Biochemist: The target is the uncharacterized protein AF_0022 from Archaeoglobus fulgidus.

Its sequence is: MKVKVTLSAVQFRSLVDYESRSFHLDLGEGSTLGDAVRAVEEMLSAEIEPLLERGNVRIMMNNSLVDYQKEKNRVLNDGDALIFITPISGG

The starting minibinder is: GVGEKFTLTDINGFNVKAEILELTKKILELLIDVEGIKFKATATREPDKPGNSDVVIDLKIVPLDKKAKVSKRTMETVYDVLLMFIASMSN

In silico complex, binder last:
């Protein structure tokens, strides 16, 4: 199945250029949100899960904000869209 | 809160200023200025369909000068800034 990823968070600025920040992941059927995060980690050779667990980066899935710690085992569907976002600091 | 102003540097290569025009449990409205081009950006939180607990966020971005020629990268930057504010909201 295919999942669209957009790396909008500032933490990715040094890892991907602007023109490459959106891409598709090929995942096995039954893959979870956590599996998608780990696939991105492997692609970039970077640790992302700690940023999500600390709240430095958040995920919007299909126009809905996700609580990653609660939702990481949620099964994904073909065509799901994930956007990695940096919250405004100070709140 | 409402009236609060933010200066954001190096967002996709732009300097961005943002002001909160409206902030309620259902509505976030921003004035976003990308190097002199101004946009009204609105995020509306809608209850999901019956039987689903997800909260759907509807996004609307309108340039204040309807005749302004706005690049794709400028529009994507406005969208990214709106998402940064959304990501700082509690679930």
């Amino acid at each position: 199945m295919k999942v669209k990823v957009t790396l909008s968070a500032v933490q990715f600025r040094s890892l991907v250029d602007y023109e490459s920040r959106s891409f598709h992941l090929d995942l096995g059927e039954g893959s979870t949100l956590g599996d998608a995060v780990r696939a991105v980690e492997e692609m970039l050779s970077a640790e992302i899960e700690p940023l999500l667990e600390r709240g430095n980066v958040r995920i919007m899935m299909n126009n809905s904000l996700v609580d990653y710690q609660k939702e990481k085992n949620r099964v994904l569907n073909d065509g799901d869209a994930l956007i990695f976002i940096t919250p405004i600091s100070g709140g | 809160g409402v009236g609060e102003k933010f200066t954001l540097t190096d967002i996709n290569g732009f300097n961005v200023k943002a002001e909160i025009l409206e902030l309620t449990k259902k509505i976030l409205e921003l004035l976003i200025d990308v190097e002199g081009i101004k946009f009204k950006a609105t995020a509306t939180r809608e209850p999901d369909k019956p039987g689903n607990s997800d909260v759907v966020i509807d996004l609307k971005i309108v340039p204040l000068d309807k005749k302004a020629k706005v690049s794709k990268r400028t529009m994507e930057t406005v969208y990214d800034v709106l998402l940064m504010f959304i990501a700082s909201m509690s679930n």

Every structure and binding outcome here is computed, not measured. What happens with lysine in place of the binder's Val56 and glutamine in place of Asn91?

Structural biologist: Predicted affinity is about the same, so the starting design remains the parent, the one each round builds on. Lys56, in a loop, gains a hydrogen bond to the backbone of target Asn62. At the binder's C-terminus, Gln91 rests against target Pro87 but gives up asparagine's hydrogen bond to target Arg58.

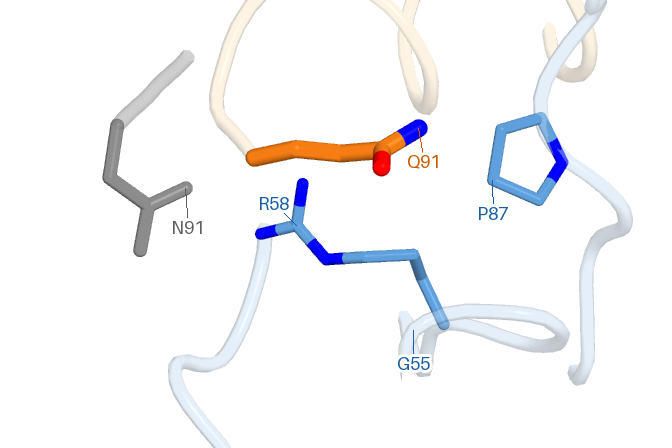
Glutamine in place of Asn91 near target Gly55, Arg58 and Pro87, with the old binder overlaid on the new pose, the old side chain gray, the new one orange and target residues blue. Each close-up shows one of several predicted models, with close polar atoms joined by dashes; the text counts only contacts that most of the models share.

Biochemist: What about glutamine in place of Asn12 and tyrosine in place of Met84?

Structural biologist: The pair is expected to hurt badly and is dropped. In the parent, loop residue Asn12 lies against target Tyr18, while helical Met84 packs against target Ile88 and shares a backbone hydrogen bond with it. The mutant cannot be placed reliably on the target, so neither mutation can be singled out.

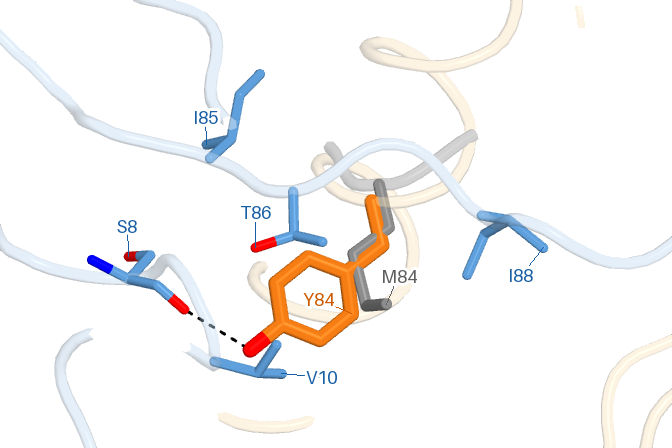
Tyrosine in place of Met84, with target Ser8, Val10, Ile85, Thr86 and Ile88.

Biochemist: And tryptophan in place of Arg73, with aspartate in place of Asn91?

Structural biologist: The modelled interaction gets much weaker, so the parent stays. On the helix, Trp73 still meets target Tyr18 but cannot form arginine's salt bridge to target Glu19. Asp91 gains a salt bridge to target Arg58, while the binder's Leu8 and Asn12 lose their packing. Either mutation could be responsible.

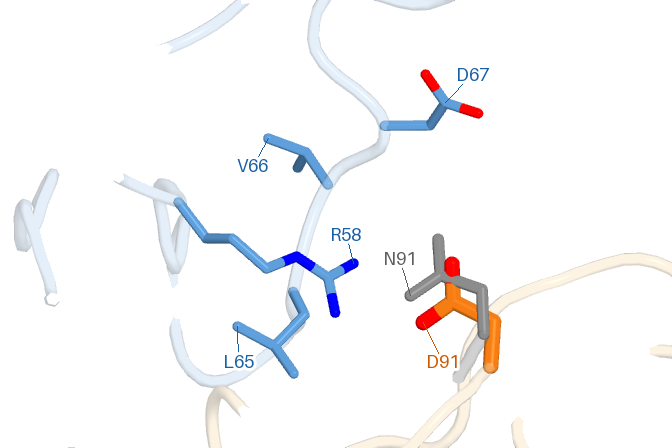
Aspartate in place of Asn91, with target Arg58, Leu65, Val66 and Asp67.

Biochemist: How does tyrosine in place of Met89 fare?

Structural biologist: The predicted effect is neutral, and it is not kept. This position near the helix's end loses its backbone hydrogen bond to target Arg58, and the new ring only grazes target Ile88.

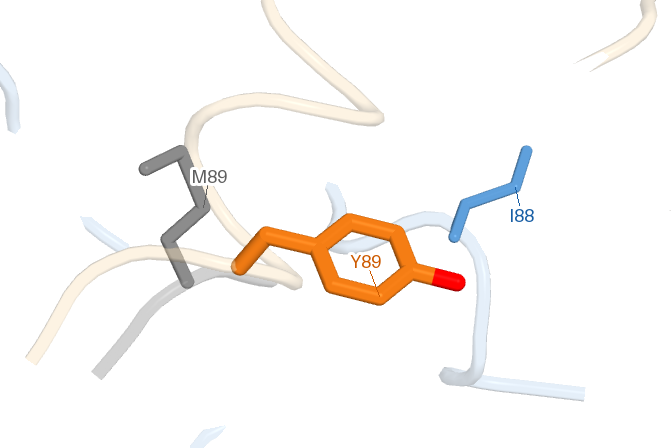
Tyrosine in place of Met89, with target Ile88.

Biochemist: And tyrosine in place of Asn91?

Structural biologist: Predicted affinity decreases slightly, so asparagine stays. Tyr91 trades the hydrogen bond to target Arg58 for one to target Asp67 and lies against both. However, the binder's helix loses contacts with target Ser8, Pro87 and Ile88, which may outweigh the gain.

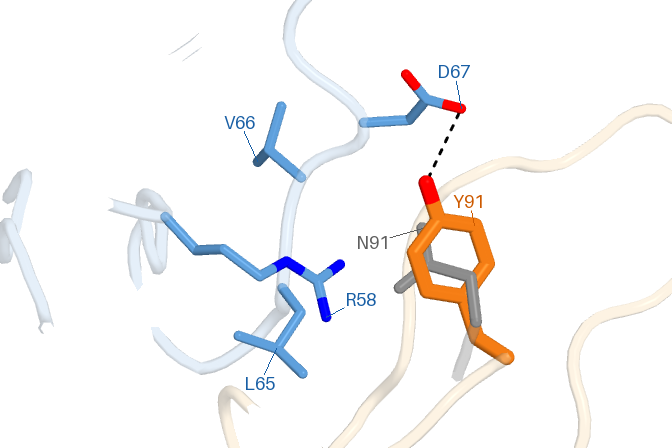
Tyrosine in place of Asn91, with target Arg58, Leu65, Val66 and Asp67.

Biochemist: What does phenylalanine in place of Ile57 do?

Structural biologist: It is predicted to stabilize the complex, and this becomes the parent. The strand position keeps its backbone hydrogen bond with target Asn63 but no longer packs against target Leu65. Target Ile85 now meets the binder's Met84 instead of Ala87. The larger side chain may subtly reseat the helix, though the contacts offer no clear explanation.

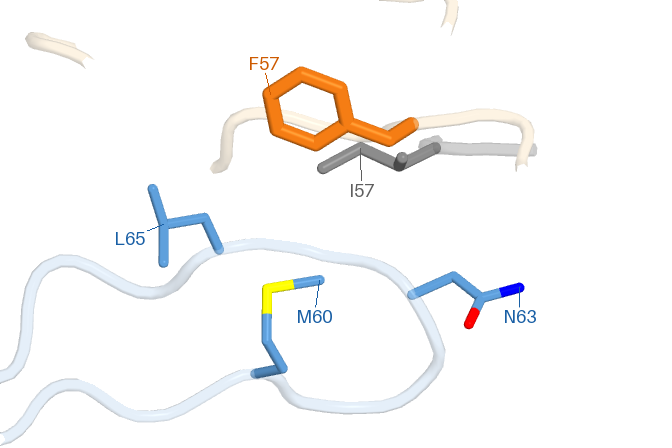
Phenylalanine in place of Ile57, with target Met60, Asn63 and Leu65.

Biochemist: What about asparagine in place of Asp10?

Structural biologist: The predicted effect is probably negative, so aspartate stays. Both versions of this first-strand residue hydrogen bond to target Arg13 through their backbone. Removing a negative charge near arginine could cost some attraction, but this parent shows no salt bridge there, so the cause is uncertain.

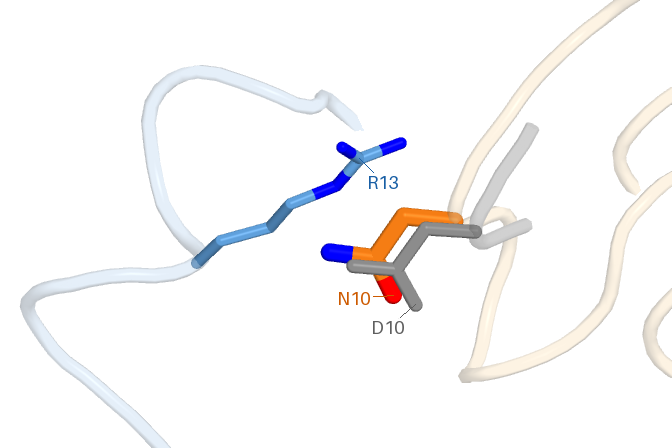
Asparagine in place of Asp10, with target Arg13.

Biochemist: And proline in place of Val55?

Structural biologist: The modelled interaction gets stronger, and Pro55 joins Phe57 in the parent. This loop position keeps its backbone hydrogen bond with target Leu65, now packs against that leucine too, and adds a backbone hydrogen bond to target Ser64. Proline restricts the backbone, so it may hold the loop in a shape that suits this stretch of the target.

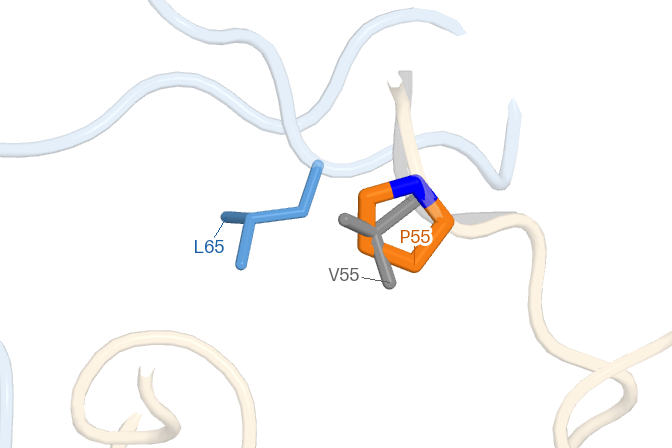
Proline in place of Val55, with target Leu65.

Biochemist: On this parent, what comes of tyrosine in place of Met89?

Structural biologist: Predicted affinity hardly moves, and the parent is unchanged. Methionine only brushes target Arg58, and tyrosine only brushes target Ile88, so neither seems to contribute much in this setting.

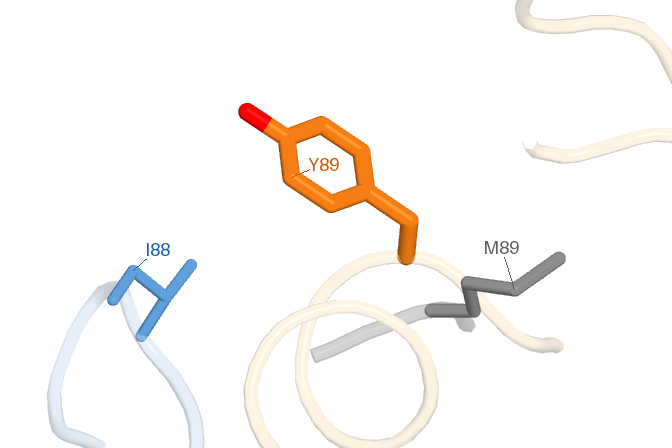
Tyrosine in place of Met89, with target Ile88.

Biochemist: And aspartate in place of Asn91, by itself?

Structural biologist: It is expected to make little difference and is not kept. The hydrogen bond to target Arg58 goes, and Asp91 finds no lasting partner. That points to Trp73 as the likelier problem in the earlier pair, although the parent differs.

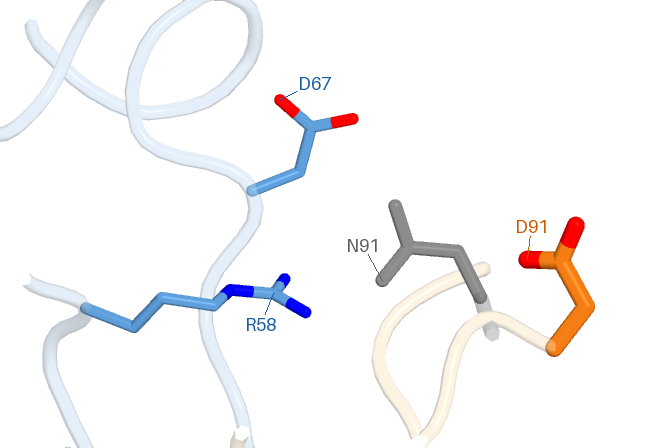
Aspartate in place of Asn91, with target Arg58 and Asp67.

Biochemist: What about glycine in place of Ser88 together with tyrosine in place of Met89?

Structural biologist: Predicted affinity increases, and both enter the parent. Ser88 packs against target Pro87 and Ile88, whereas glycine makes only light contact. Tyr89 now lies against target Ser89 and hydrogen bonds to the backbone of target Gly90, and the binder's Phe6 reaches both. Tyrosine alone is neutral on the same parent, so glycine appears to matter, perhaps by making room for the target's tail. Whether it would help without tyrosine is untested.

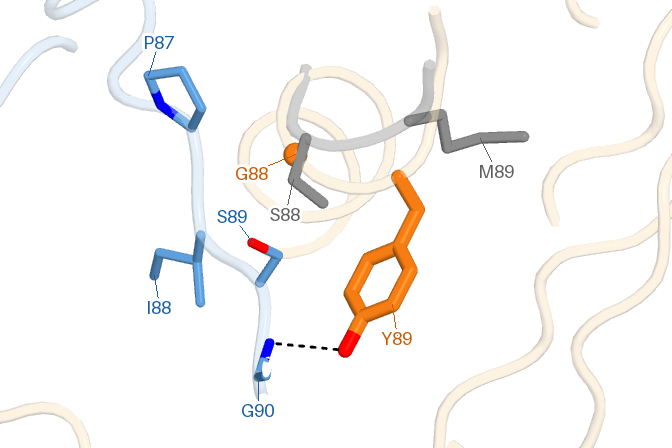
Glycine in place of Ser88 and tyrosine in place of Met89, with target Pro87, Ile88, Ser89 and Gly90.

Biochemist: How about alanine in place of Asp10 and threonine in place of Val56?

Structural biologist: The modelled interaction is about as strong as before, so neither is kept. Alanine gives up the salt bridge and other contacts that Asp10 makes with target Arg13 in this parent. Thr56 hydrogen bonds to target Ser64, and the binder's Ile11 settles against target Ser8, Ala9 and Val10, possibly compensating.

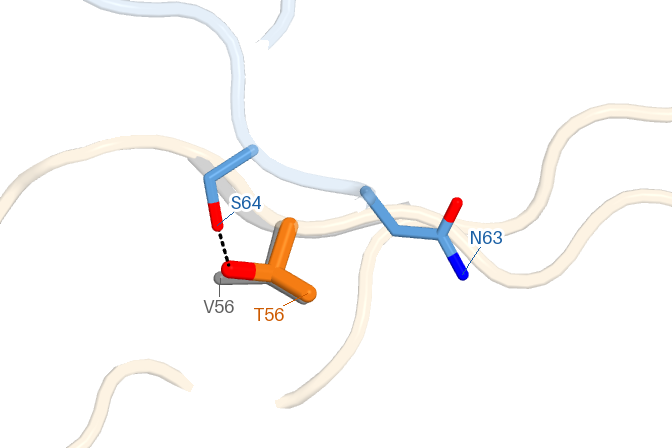
Threonine in place of Val56, with target Asn63 and Ser64.

Biochemist: And leucine in place of Met84, with tryptophan in place of Ile86?

Structural biologist: They are predicted to destabilize the complex severely and are dropped. In the parent's helix, Met84 fits against target Thr86 and Ile88, and Ile86 against target Met60. The mutant has no trustworthy bound arrangement. A branched leucine or bulky tryptophan might disrupt that fit, but this round cannot separate them.

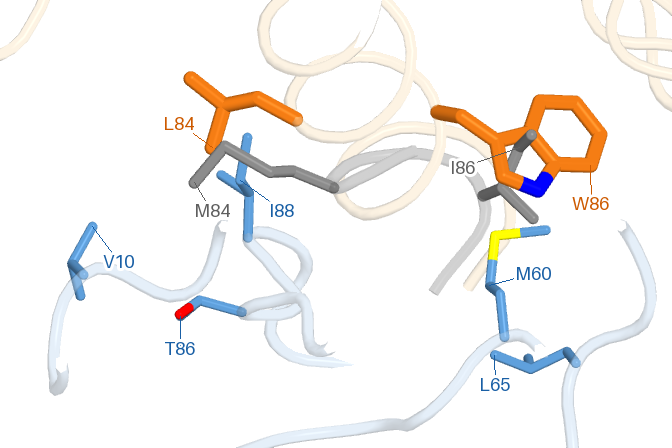
Leucine in place of Met84 and tryptophan in place of Ile86, with target Val10, Met60, Leu65, Thr86 and Ile88.

Biochemist: What happens with aspartate in place of Glu76 and asparagine in place of Asp80?

Structural biologist: The predicted effect is roughly neutral, and the parent stands. The shorter Asp76 still hydrogen bonds from the helix to target Tyr18. Asn80 loses aspartate's hydrogen bond to target Ser8 and salt bridge to target Arg21, so these seem dispensable or offset by new contacts from the binder's Asp54 and Leu83.

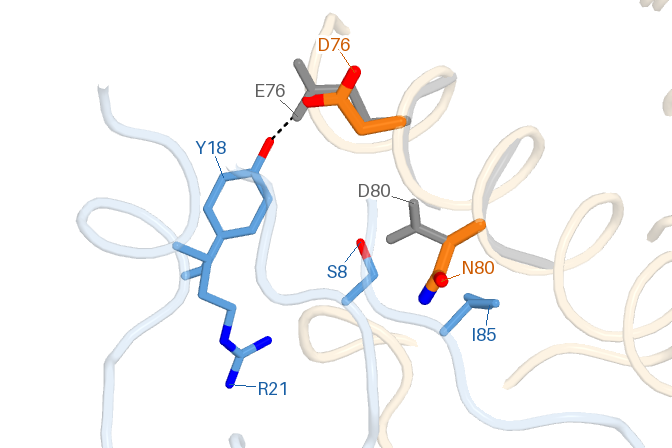
Aspartate in place of Glu76 and asparagine in place of Asp80, with target Ser8, Tyr18, Arg21 and Ile85.

Biochemist: And glutamate in place of Thr9, with histidine in place of Asp54?

Structural biologist: Predicted affinity probably decreases, so both are left out. In the loop, His54 touches more of the target and hydrogen bonds to target Glu71, but lacks aspartate's salt bridge to target Arg74. Glu9 gains a backbone hydrogen bond to target Arg13, while neighboring Asp10 loses its salt bridge there. The extra contacts may not repay the lost charge pairs.

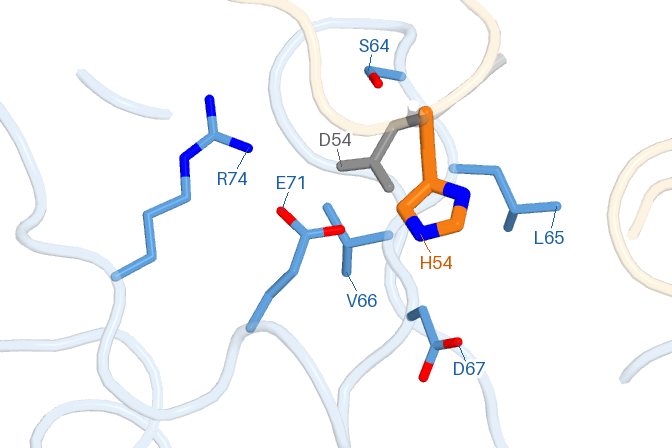
Histidine in place of Asp54, with target Ser64, Leu65, Val66, Asp67, Glu71 and Arg74.

Biochemist: What does glutamine in place of Asp10 do?

Structural biologist: It is expected neither to help nor to hurt, and is not adopted. Gln10 keeps the backbone hydrogen bond to target Arg13 without the salt bridge, and the binder's Thr9 adds another. Charge here therefore seems optional, and its loss alone cannot explain the asparagine result.

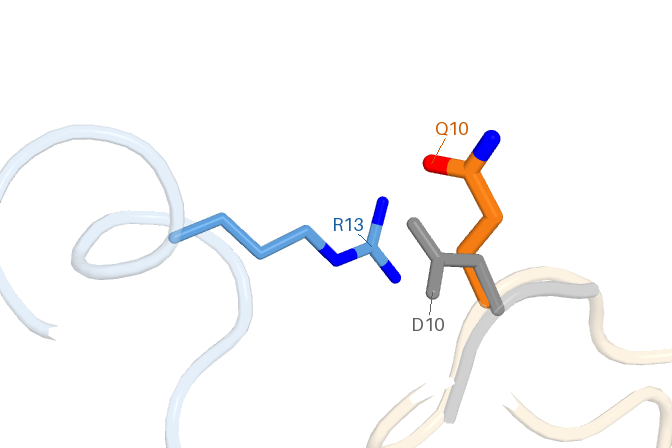
Glutamine in place of Asp10, with target Arg13.

Biochemist: How about tyrosine in place of Phe6 and lysine in place of Glu22?

Structural biologist: The modelled interaction is essentially unchanged, so the parent stays. Tyr6, on the first strand, keeps contact with target Ile88 but loses target Ser89 and Gly90. Position 22, on the second strand, makes no consistent contact with either charge.

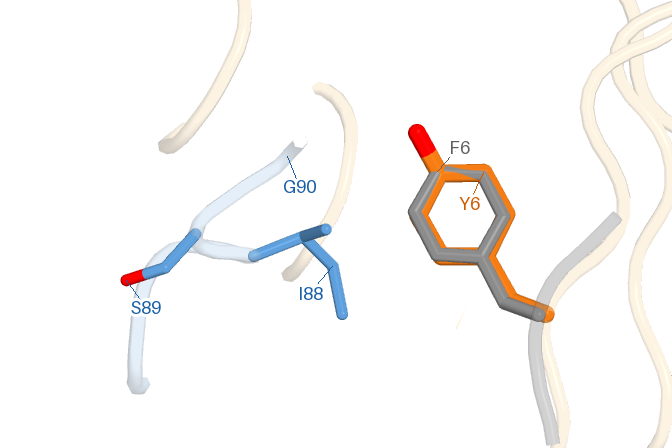
Tyrosine in place of Phe6, with target Ile88, Ser89 and Gly90.

Biochemist: And isoleucine in place of Met84?

Structural biologist: The predicted effect is negative, and methionine stays. Ile84 keeps the packing and backbone hydrogen bond with target Ile88 but shifts from target Thr86 to Ile85. The binder's Phe6 and Leu8 also lose contacts with the target's tail. Flexible, unbranched methionine may seat that tail better than a side chain branched close to the backbone.

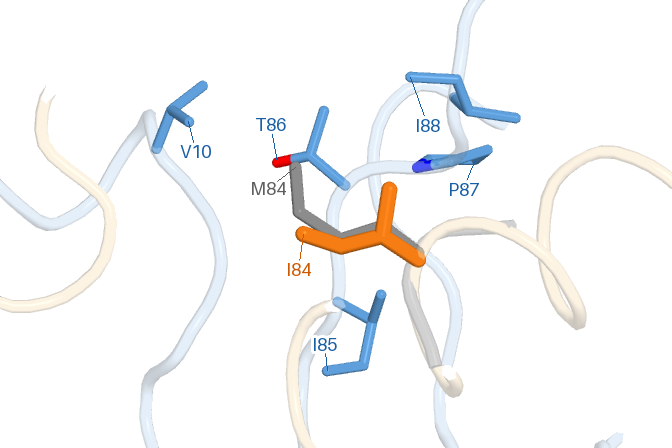
Isoleucine in place of Met84, with target Val10, Ile85, Thr86, Pro87 and Ile88.

Biochemist: Which design comes out best overall?

Structural biologist: The one carrying Pro55, Phe57, Gly88 and Tyr89, whose modelled interaction is far stronger than the starting design's.

Its sequence is: GVGEKFTLTDINGFNVKAEILELTKKILELLIDVEGIKFKATATREPDKPGNSDPVFDLKIVPLDKKAKVSKRTMETVYDVLLMFIAGYSN

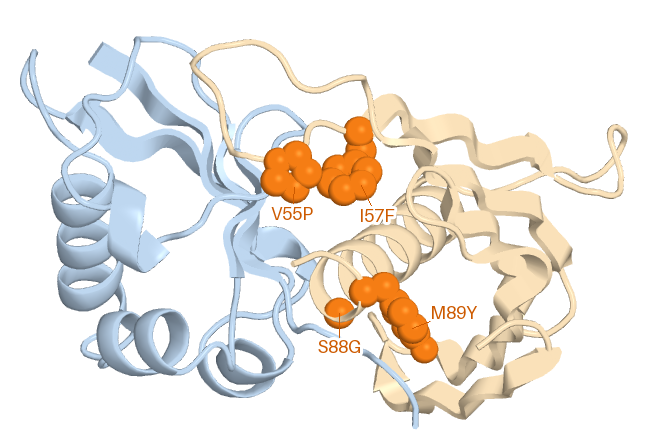
The whole final complex, with the target pale blue, the binder pale orange and side chains that differ from the start as orange spheres.

Biochemist: So what does this target want from a binder?

Structural biologist: The predictions favor a hydrophobic helix face, with the binder's Leu83, Met84, Phe85 and Ile86 covering target Met60, Ile83, Ile85 and Ile88. Methionine is preferred at 84, since every variant replacing it fares worse, though only isoleucine is tested alone. Tiny Gly88 paired with aromatic Tyr89 suits the target's tail, which the binder's Phe6 and Leu8 also cover. Rigid Pro55 and aromatic Phe57 are favored where the binder's backbone bonds to target Leu65 and Asn63.

Around that core, the predictions favor keeping the binder's Arg73 opposite target Glu19 and, more tentatively, Asp54 opposite target Arg74. They argue for caution with tryptophan at 73 or 86, although all these inferences rest on paired mutations. Asparagine at 10 is probably best avoided, and tyrosine at 91 is slightly unfavorable. Binder positions 22, 56, 76 and 80 appear to tolerate the changes tried, and extra contacts alone do not reliably raise predicted affinity.